# Substitutions in a 91-residue minibinder against a MoaD/ThiS family protein

The target is a MoaD/ThiS family protein from Candidatus Poseidoniales. Every structure and outcome below is computed by a predictive model; none has been tested at the bench.

Target sequence: MRTAECVDKLPLQSINMNDGEPHSIIVLTFGPLAEKLGWKRKEHLIRQNTSISDVVESIGLTLNQQKGLLFAVNGSQCKSDVKLQPGDELALLPPVSGG
Starting binder, the first parent sequence: SRRLLEELLSLAKRLARASPRLRRNYENFKKHADDVVAFYADENGYYAEDKNGNLIPISGPEPKGEPYPMDIEDHVKVFRYTFSDLLKLLQ

Structure prediction before any mutation:
């Protein structure tokens, strides 16, 4: 990891130019959704003020695939209107209604 | 794999304090743990399959619809995240 582009990260505060620059999150999928998408873990670019529901739309899930999905950000269950931050881990959890 | 089964049992044991149903599920899962060969999920919850083909509920009631297989690593993660709020309360 450090061999390619690592050397250019130190002057983050000197840039102060993160406005509008894309940031990334990690998206995790499971079960039938992961099988249909063909991936279980993917880096996804976001902008400021991006919600979970915006990411779900960007990924292109069908309405049936979205039905009953639960969401967790950094291991904690969240509602779909929660805003994401750079470095977040978003898990798209299979539906579990059992009561 | 054995470590992950023990982790899943530990999570189920913590969740068993939440209700009589979850306690019964845990006790049954624990009783058959050495016979478990696969894991499944559906809309109602998560299940272990024993060597006789029986689905043993881990969370929730009997299976609904067509259970789909899920490997144990994913099962532990999905279980922990799905019940994260409740598990925090049951420390």

## Proline 61 to glutamate with aspartate 85 to proline

What happens when the binder's loop residue Pro61 becomes glutamate and Asp85, on its third helix, becomes proline? The double variant is expected to be a stronger binder, so it becomes the parent sequence. Pro61 had only a marginal contact with the target's Gly98, and Glu61 has no steady one. Asp85 was at the edge of the target's Gln77, whereas Pro85 packs against it. That new contact may help, but the two substitutions were not separated.

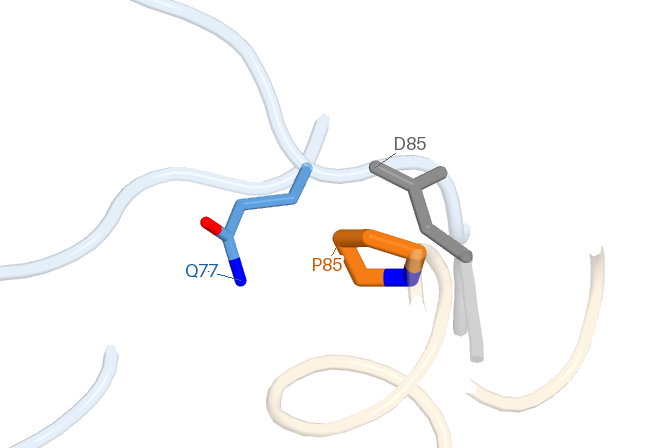
Aspartate 85 to proline beside the target's Gln77, with the old side chain gray, the new one orange and the target blue. Throughout, dashed lines are the polar contacts of just the one model drawn; only those that persist from model to model count as bonds in the text.

## Asparagine 44 to alanine

Does the binder's loop residue Asn44 need its amide side chain, or will alanine do? Predicted affinity is essentially unchanged, and the parent sequence stays. Asn44 had a hydrogen bond from its own backbone to the target's Ser97. With Ala44 that bond is no longer seen, leaving slight contact with Val96 and Gly98. The bond seems to count for little in the prediction.

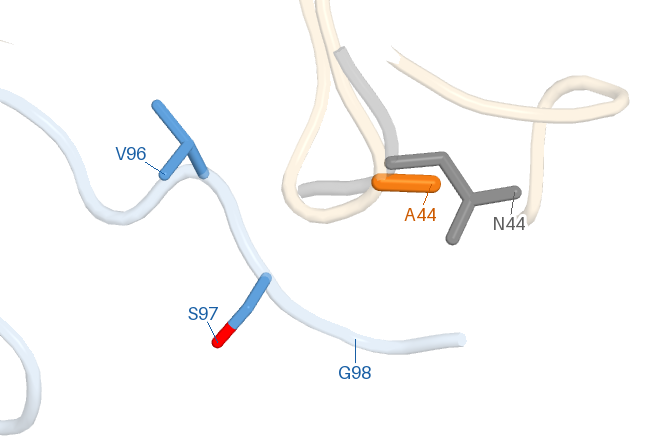
Asparagine 44 to alanine, near the target's Val96, Ser97 and Gly98.

## Asparagine 44 to histidine

And if the same asparagine becomes histidine, a larger side chain with a ring? Again the variant is predicted to bind about as well as the parent sequence, which is kept. The backbone hydrogen bond to the target's Ser97 disappears here too, and His44 only grazes Val96 and Ser97. Small or large, the side chain here appears to matter little.

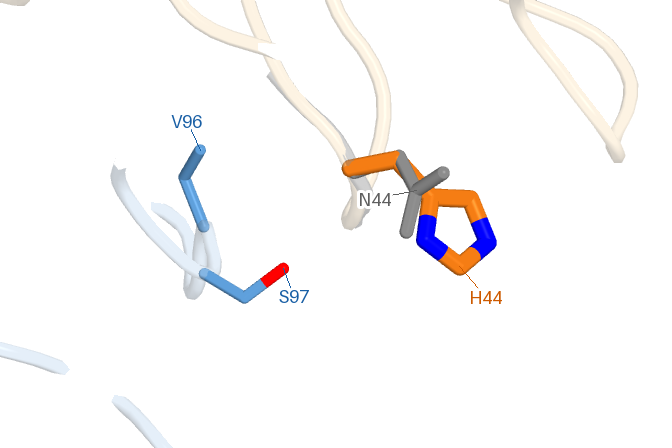
Asparagine 44 to histidine, near the target's Val96 and Ser97.

## Valine 78 to phenylalanine with proline 85 to glycine

Can helix 3 of the binder take a bulkier phenylalanine at Val78 while the recently introduced Pro85 becomes glycine? This pair is expected to be a far weaker binder, and the parent sequence stands. Val78 packs against the target's Phe30, Leu93 and Pro94, and Pro85 against Gln77. The variant's placement is too uncertain to say what replaces those contacts. Phenylalanine may be too large for valine's place, but the loss could also come from position 85.

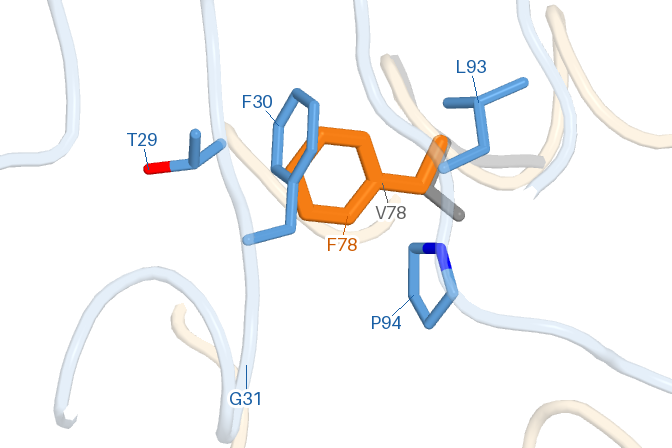
Valine 78 to phenylalanine, laid onto the earlier design's pose, with the target's Thr29, Phe30, Gly31, Leu93 and Pro94.

## Tyrosine 46 to lysine with tyrosine 81 to glutamine

What if two of the binder's tyrosines give up their rings, Tyr46 on strand 2 becoming lysine and Tyr81 on helix 3 becoming glutamine? Predicted affinity is far lower, so neither substitution is carried forward. Tyr46 lies against the target's Val96. Tyr81 packs among Ala72, Gly75, Ala91 and Leu93 and hydrogen-bonds to Glu89. The model does not settle on a position for the variant, but losing two aromatic rings from largely nonpolar surroundings is a likely reason. The share of each is unknown.

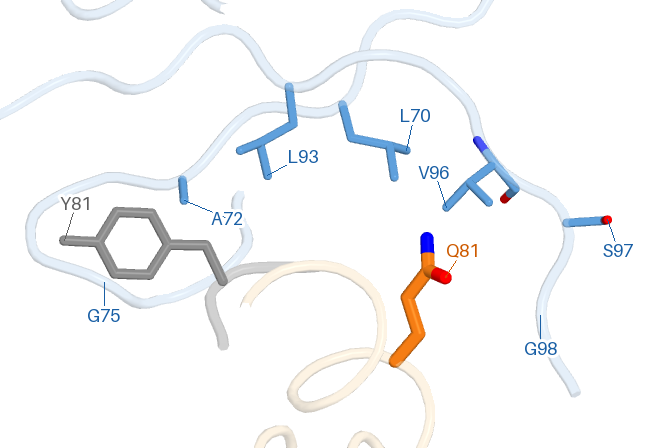
Tyrosine 81 to glutamine, laid onto the earlier design's pose, with the target's Leu70, Ala72, Gly75, Leu93, Val96, Ser97 and Gly98.

## Glutamate 43 to valine with glycine 45 to leucine

Would greasier side chains help where the binder runs beside the target's tail, with loop residue Glu43 becoming valine and strand residue Gly45 becoming leucine? The pair is predicted to bind far more weakly, and the parent sequence remains. Glu43 holds the target's Ser97 through backbone hydrogen bonds, while Gly45 only skims Val96. No reliable arrangement emerges for the variant. Added bulk at Gly45 may disturb this close approach, though the pair cannot show which substitution does the harm.

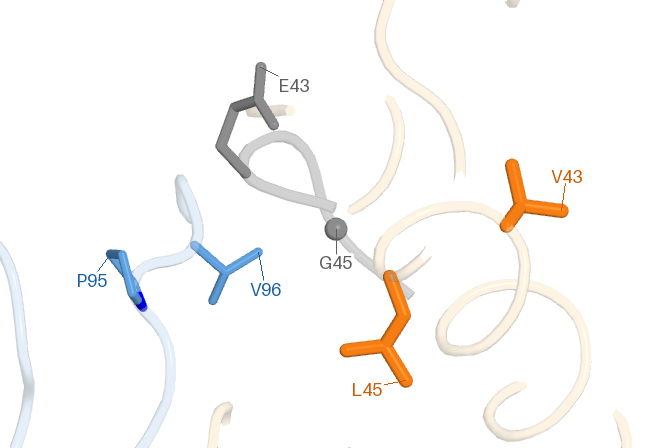
Glutamate 43 to valine and glycine 45 to leucine, laid onto the earlier design's pose, with the target's Pro95 and Val96.

## Aspartate 74 to glutamate with serine 84 to aspartate

On helix 3 of the binder, can Asp74 lengthen to glutamate while Ser84 becomes aspartate? Nothing much changes: predicted affinity is about the same, and the parent sequence is kept. Glu74 retains the salt bridge to the target's Lys40 and the packing on Phe30. Asp84, like Ser84, hydrogen-bonds to the backbone of Gln77. Elsewhere, the binder's Asp71 loses its own salt bridge with Lys40, while Met70 gains packing on Phe30 and Tyr81 a backbone hydrogen bond to Gln77. Keeping the negative charge at 74 probably explains the tolerance.

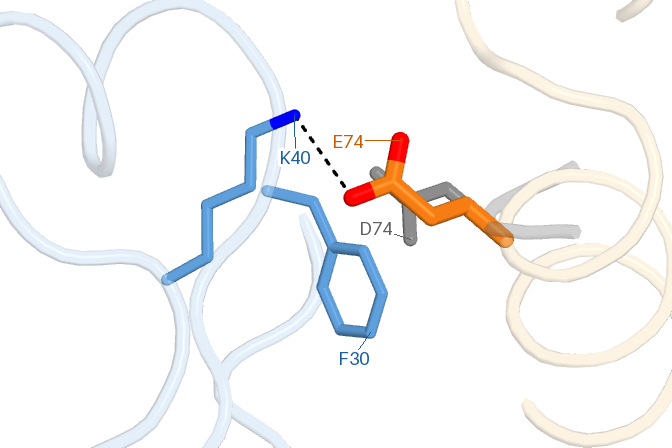
Aspartate 74 to glutamate, beside the target's Phe30 and Lys40.

## Glutamate 43 to phenylalanine

How does the binder's Glu43 fare when it alone becomes phenylalanine? This single substitution is expected to make a far weaker binder, and it is dropped. In the parent sequence, Glu43 meets the target's Ser97 through its backbone, so the lost side chain was not making those bonds itself. The variant has no dependable pose, and the contacts do not explain the size of the fall.

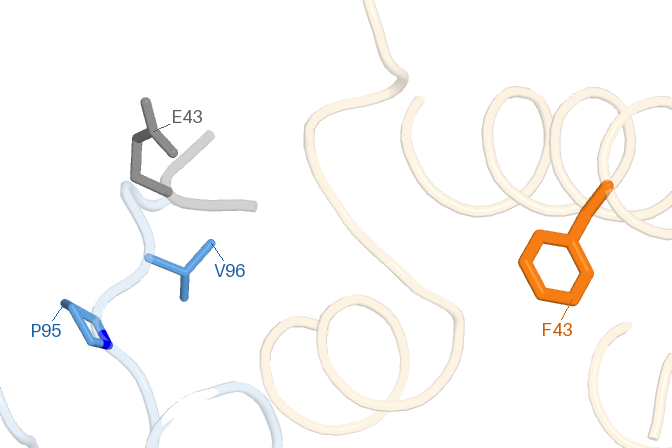
Glutamate 43 to phenylalanine, laid onto the earlier design's pose, with the target's Pro95 and Val96.

## Glutamate 43 to threonine with glycine 45 to leucine

If valine at 43 is exchanged for the more polar threonine, again alongside glycine 45 to leucine, is the result different? It is not: the predicted affinity is far lower than the parent sequence's, which stays in place. The same backbone bonds to the target's Ser97 are at stake, and once more the model gives no trustworthy position. Leucine 45 is common to both pairs and may be to blame, but it has not been tried alone.

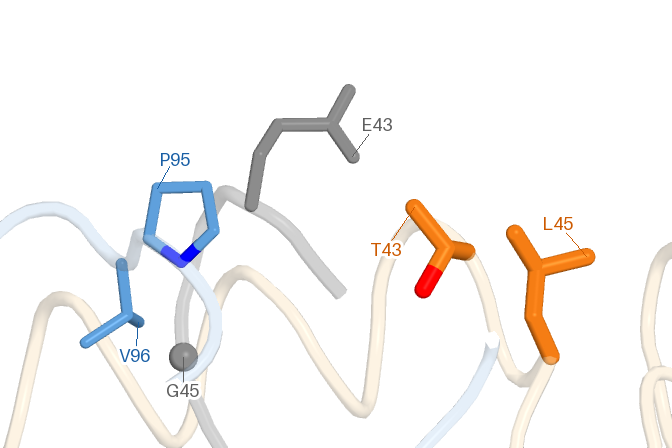
Glutamate 43 to threonine and glycine 45 to leucine, laid onto the earlier design's pose, with the target's Pro95 and Val96.

## Aspartate 74 to serine with lysine 88 to glutamine

What follows when two charges leave the binder's helix 3, Asp74 becoming serine and Lys88 becoming glutamine? The variant is expected to be a weaker binder, so the parent sequence holds. Ser74 still packs on the target's Phe30 but loses the salt bridge to Lys40. Gln88 loses the hydrogen bond Lys88 made to Ser76. Tyr81 gains a backbone hydrogen bond to Gln77, evidently not enough to compensate. The missing charge at 74 is a plausible cause, though position 88 may contribute.

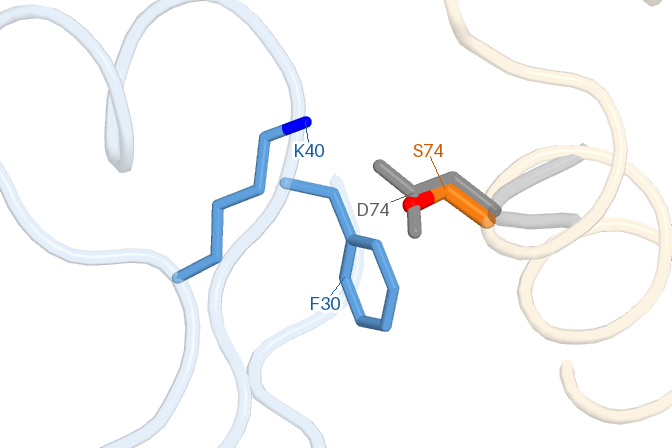
Aspartate 74 to serine, beside the target's Phe30 and Lys40.

## Aspartate 71 to leucine

Asp71, in a binder loop, is another acid facing the target's Lys40; what if it becomes leucine? Predicted affinity stays about level, and the parent sequence is unchanged. The salt bridge goes, and Leu71 makes only slight contact with Lys40. The binder's Asp74 still pairs with that lysine, which may be why the loss is tolerated.

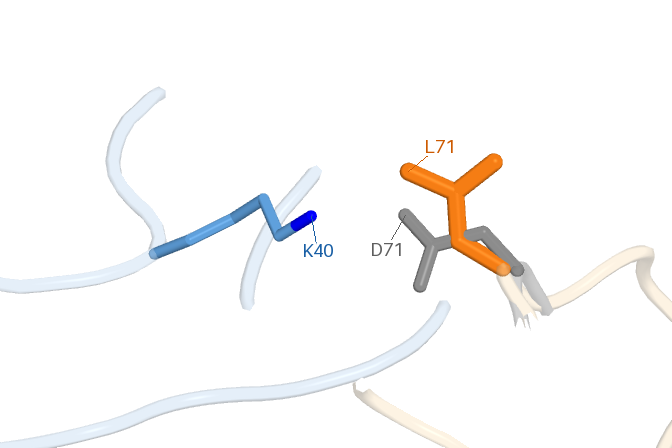
Aspartate 71 to leucine, near the target's Lys40.

## Tyrosine 46 to phenylalanine

Does Tyr46, on the binder's strand 2, need its hydroxyl, or does phenylalanine serve? Predicted affinity is far higher with phenylalanine, and this single substitution enters the parent sequence. Both rings pack on the target's Val96, and no hydrogen bond from the tyrosine was seen. Phenylalanine probably suits this nonpolar neighbor better because it buries no unpaired hydroxyl. Tyr81 also gains a backbone hydrogen bond to Gln77.

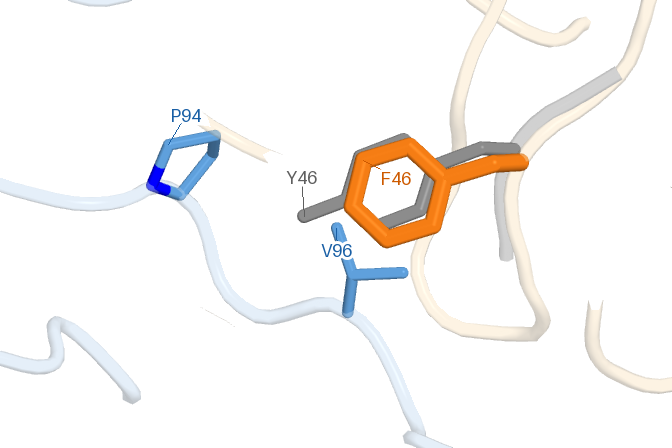
Tyrosine 46 to phenylalanine, near the target's Pro94 and Val96.

## Phenylalanine 46 to glutamate with aspartate 74 to isoleucine

Now reverse the chemistry at two binder positions: the new Phe46 becomes glutamate, and Asp74 on helix 3 becomes isoleucine. What does the swap do? It is predicted to weaken binding greatly, and the parent sequence survives. Phe46 packs on the target's Val96, and Asp74 on Phe30 while pairing with Lys40. The variant's pose is unreliable. A charge against valine and a lost charge opposite lysine both look unfavorable, but their effects are not separated.

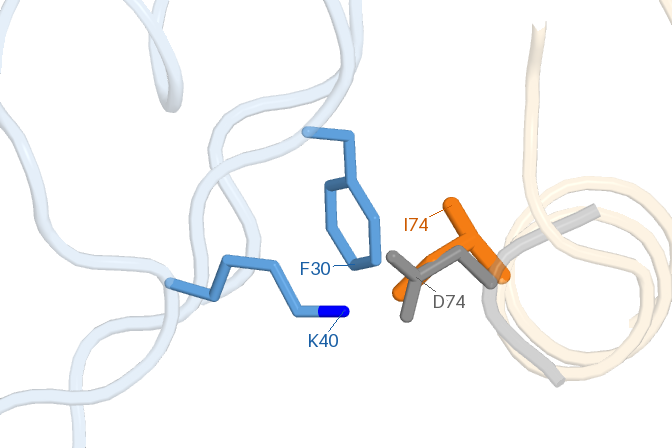
Aspartate 74 to isoleucine, laid onto the earlier design's pose, with the target's Phe30 and Lys40.

## Leucine 89 to lysine

Near the end of the binder's helix 3, does it matter if Leu89 becomes lysine? Barely, if at all: the variant is predicted to bind about as well, and the parent sequence stays. Neither side chain has a steady contact with the target, which fits the absence of an effect.

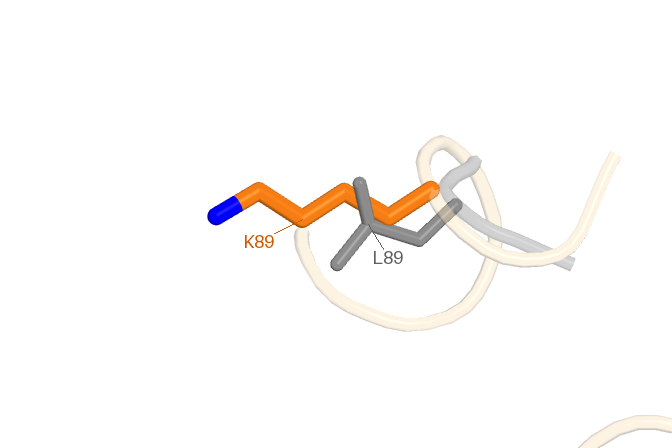
Leucine 89 to lysine, with no target residue close enough to be drawn.

## Alanine 41 to leucine with histidine 75 to phenylalanine

Can the binder gain from larger nonpolar side chains at Ala41 on strand 1, which becomes leucine, and His75 on helix 3, which becomes phenylalanine? Yes, the pair is expected to be a stronger binder, and both substitutions join the parent sequence. Ala41 scarcely met the target's Val96; Leu41 packs on Val96 and Pro94. Position 75 has no steady target contact before or after. Tyr68 gains a hydrogen bond to Glu35 but loses packing on Pro94, and Lys77 loses packing on Leu28 and a salt bridge with Glu89. Leucine's added nonpolar contact is the likeliest gain, though phenylalanine 75 may help in ways the contacts do not show.

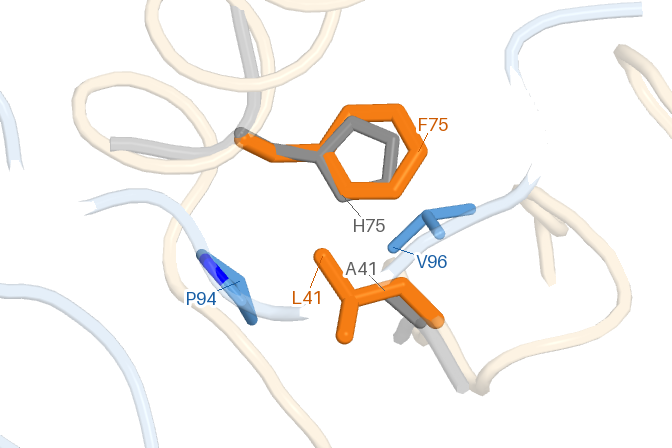
Alanine 41 to leucine and histidine 75 to phenylalanine, with the target's Pro94 and Val96.

## Glutamate 43 to phenylalanine, in the newer parent sequence

The binder around Glu43 has changed, so does phenylalanine there behave as before? This time predicted affinity is about the same as the parent's, and the substitution is not adopted. Phe43 packs on the target's Pro95, and the backbone pairing with Ser97 persists. The altered surroundings may make the position more forgiving, but the contacts do not show how.

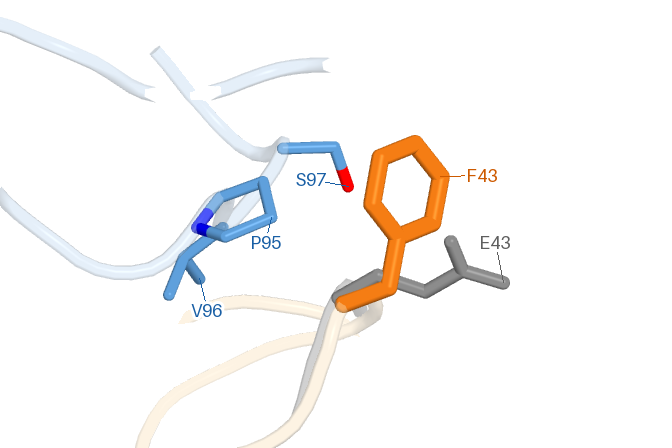
Glutamate 43 to phenylalanine, with the target's Pro95, Val96 and Ser97.

## Tyrosine 68 to arginine with tyrosine 81 to phenylalanine

Removing a hydroxyl has been tried at 46; what about Tyr81 to phenylalanine, with the loop's Tyr68 becoming arginine? Predicted affinity is lower, and the parent sequence remains. Phe81 keeps most of the packing but loses the hydrogen bond to the target's Glu89. Arg68 still packs on Pro32 but loses Gly31 and the hydrogen bond to Glu35. Unlike Tyr46, both tyrosines had hydrogen-bonding partners, which may explain the cost; their shares remain unknown.

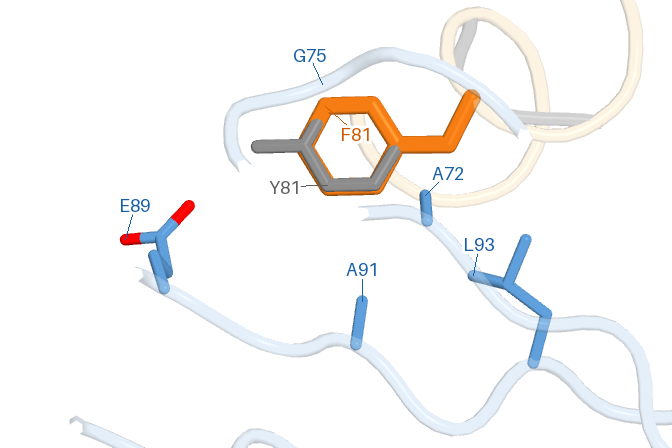
Tyrosine 81 to phenylalanine, with the target's Ala72, Gly75, Glu89, Ala91 and Leu93.

## Tyrosine 68 to methionine with aspartate 74 to phenylalanine

Finally, can nonpolar side chains replace the binder's Tyr68, as methionine, and Asp74, as phenylalanine? The result is expected to be a far weaker binder, and the parent sequence is retained. At stake are Tyr68's packing on the target's Gly31 and Pro32, its hydrogen bond to Glu35, and Asp74's salt bridge with Lys40. The model offers no firm pose. Neither replacement can restore the lost polar interactions, a likely but unseparated cause.

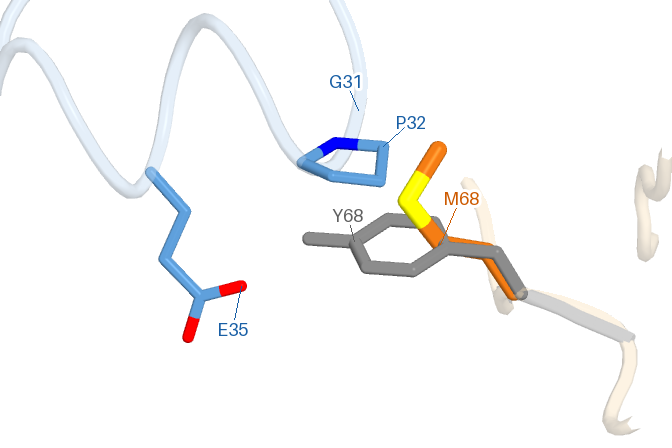
Tyrosine 68 to methionine, laid onto the earlier design's pose, with the target's Gly31, Pro32 and Glu35.

## The sequence that remains

The best design carries leucine 41, phenylalanine 46, glutamate 61, phenylalanine 75 and proline 85, and its predicted affinity is far higher than the starting binder's.

Final binder: SRRLLEELLSLAKRLARASPRLRRNYENFKKHADDVVAFYLDENGFYAEDKNGNLIPISGEEPKGEPYPMDIEDFVKVFRYTFSPLLKLLQ

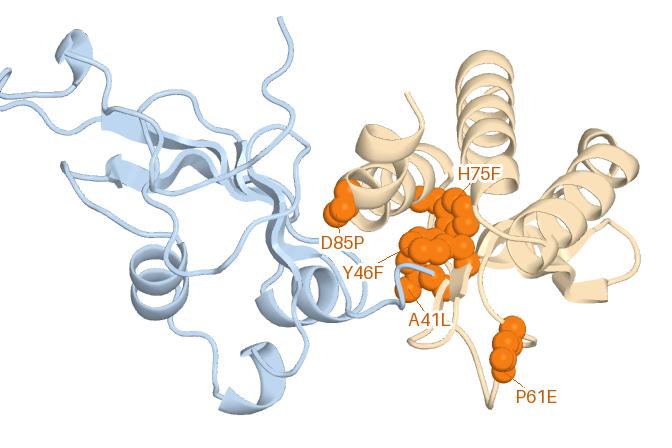
The whole final complex, with the target pale blue, the binder pale orange and the side chains that differ from the start shown as orange spheres.

## What this target wants from a binder

The predictions favor a nonpolar patch against the target's Val96 and Pro94. Phenylalanine at binder position 46 has the clearest support, and leucine at 41 probably adds to it; lysine or glutamate at 46 appeared only in pairs that fared badly.

On helix 3, they favor tyrosine at 81, whose ring fills a nonpolar site and whose hydroxyl can reach Glu89, and valine at 78, beside Phe30, Leu93 and Pro94. Tyrosine at 68 also looks worth keeping for Pro32 and Glu35. The evidence at all three comes from paired substitutions.

Opposite Lys40, an acid at 74 is favored: glutamate was tolerated, while serine, isoleucine and phenylalanine all came in weaker pairs. The acid at 71 seems dispensable while 74 keeps its charge. Proline at 85 is reasonable against Gln77, though never tested alone.

Near Ser97, glutamate at 43 is the cautious choice, since phenylalanine was harmful in one parent and neutral in another. Leucine at 45 is best avoided until tested alone. Positions 44 and 89 look free to vary, at least among the few side chains tried.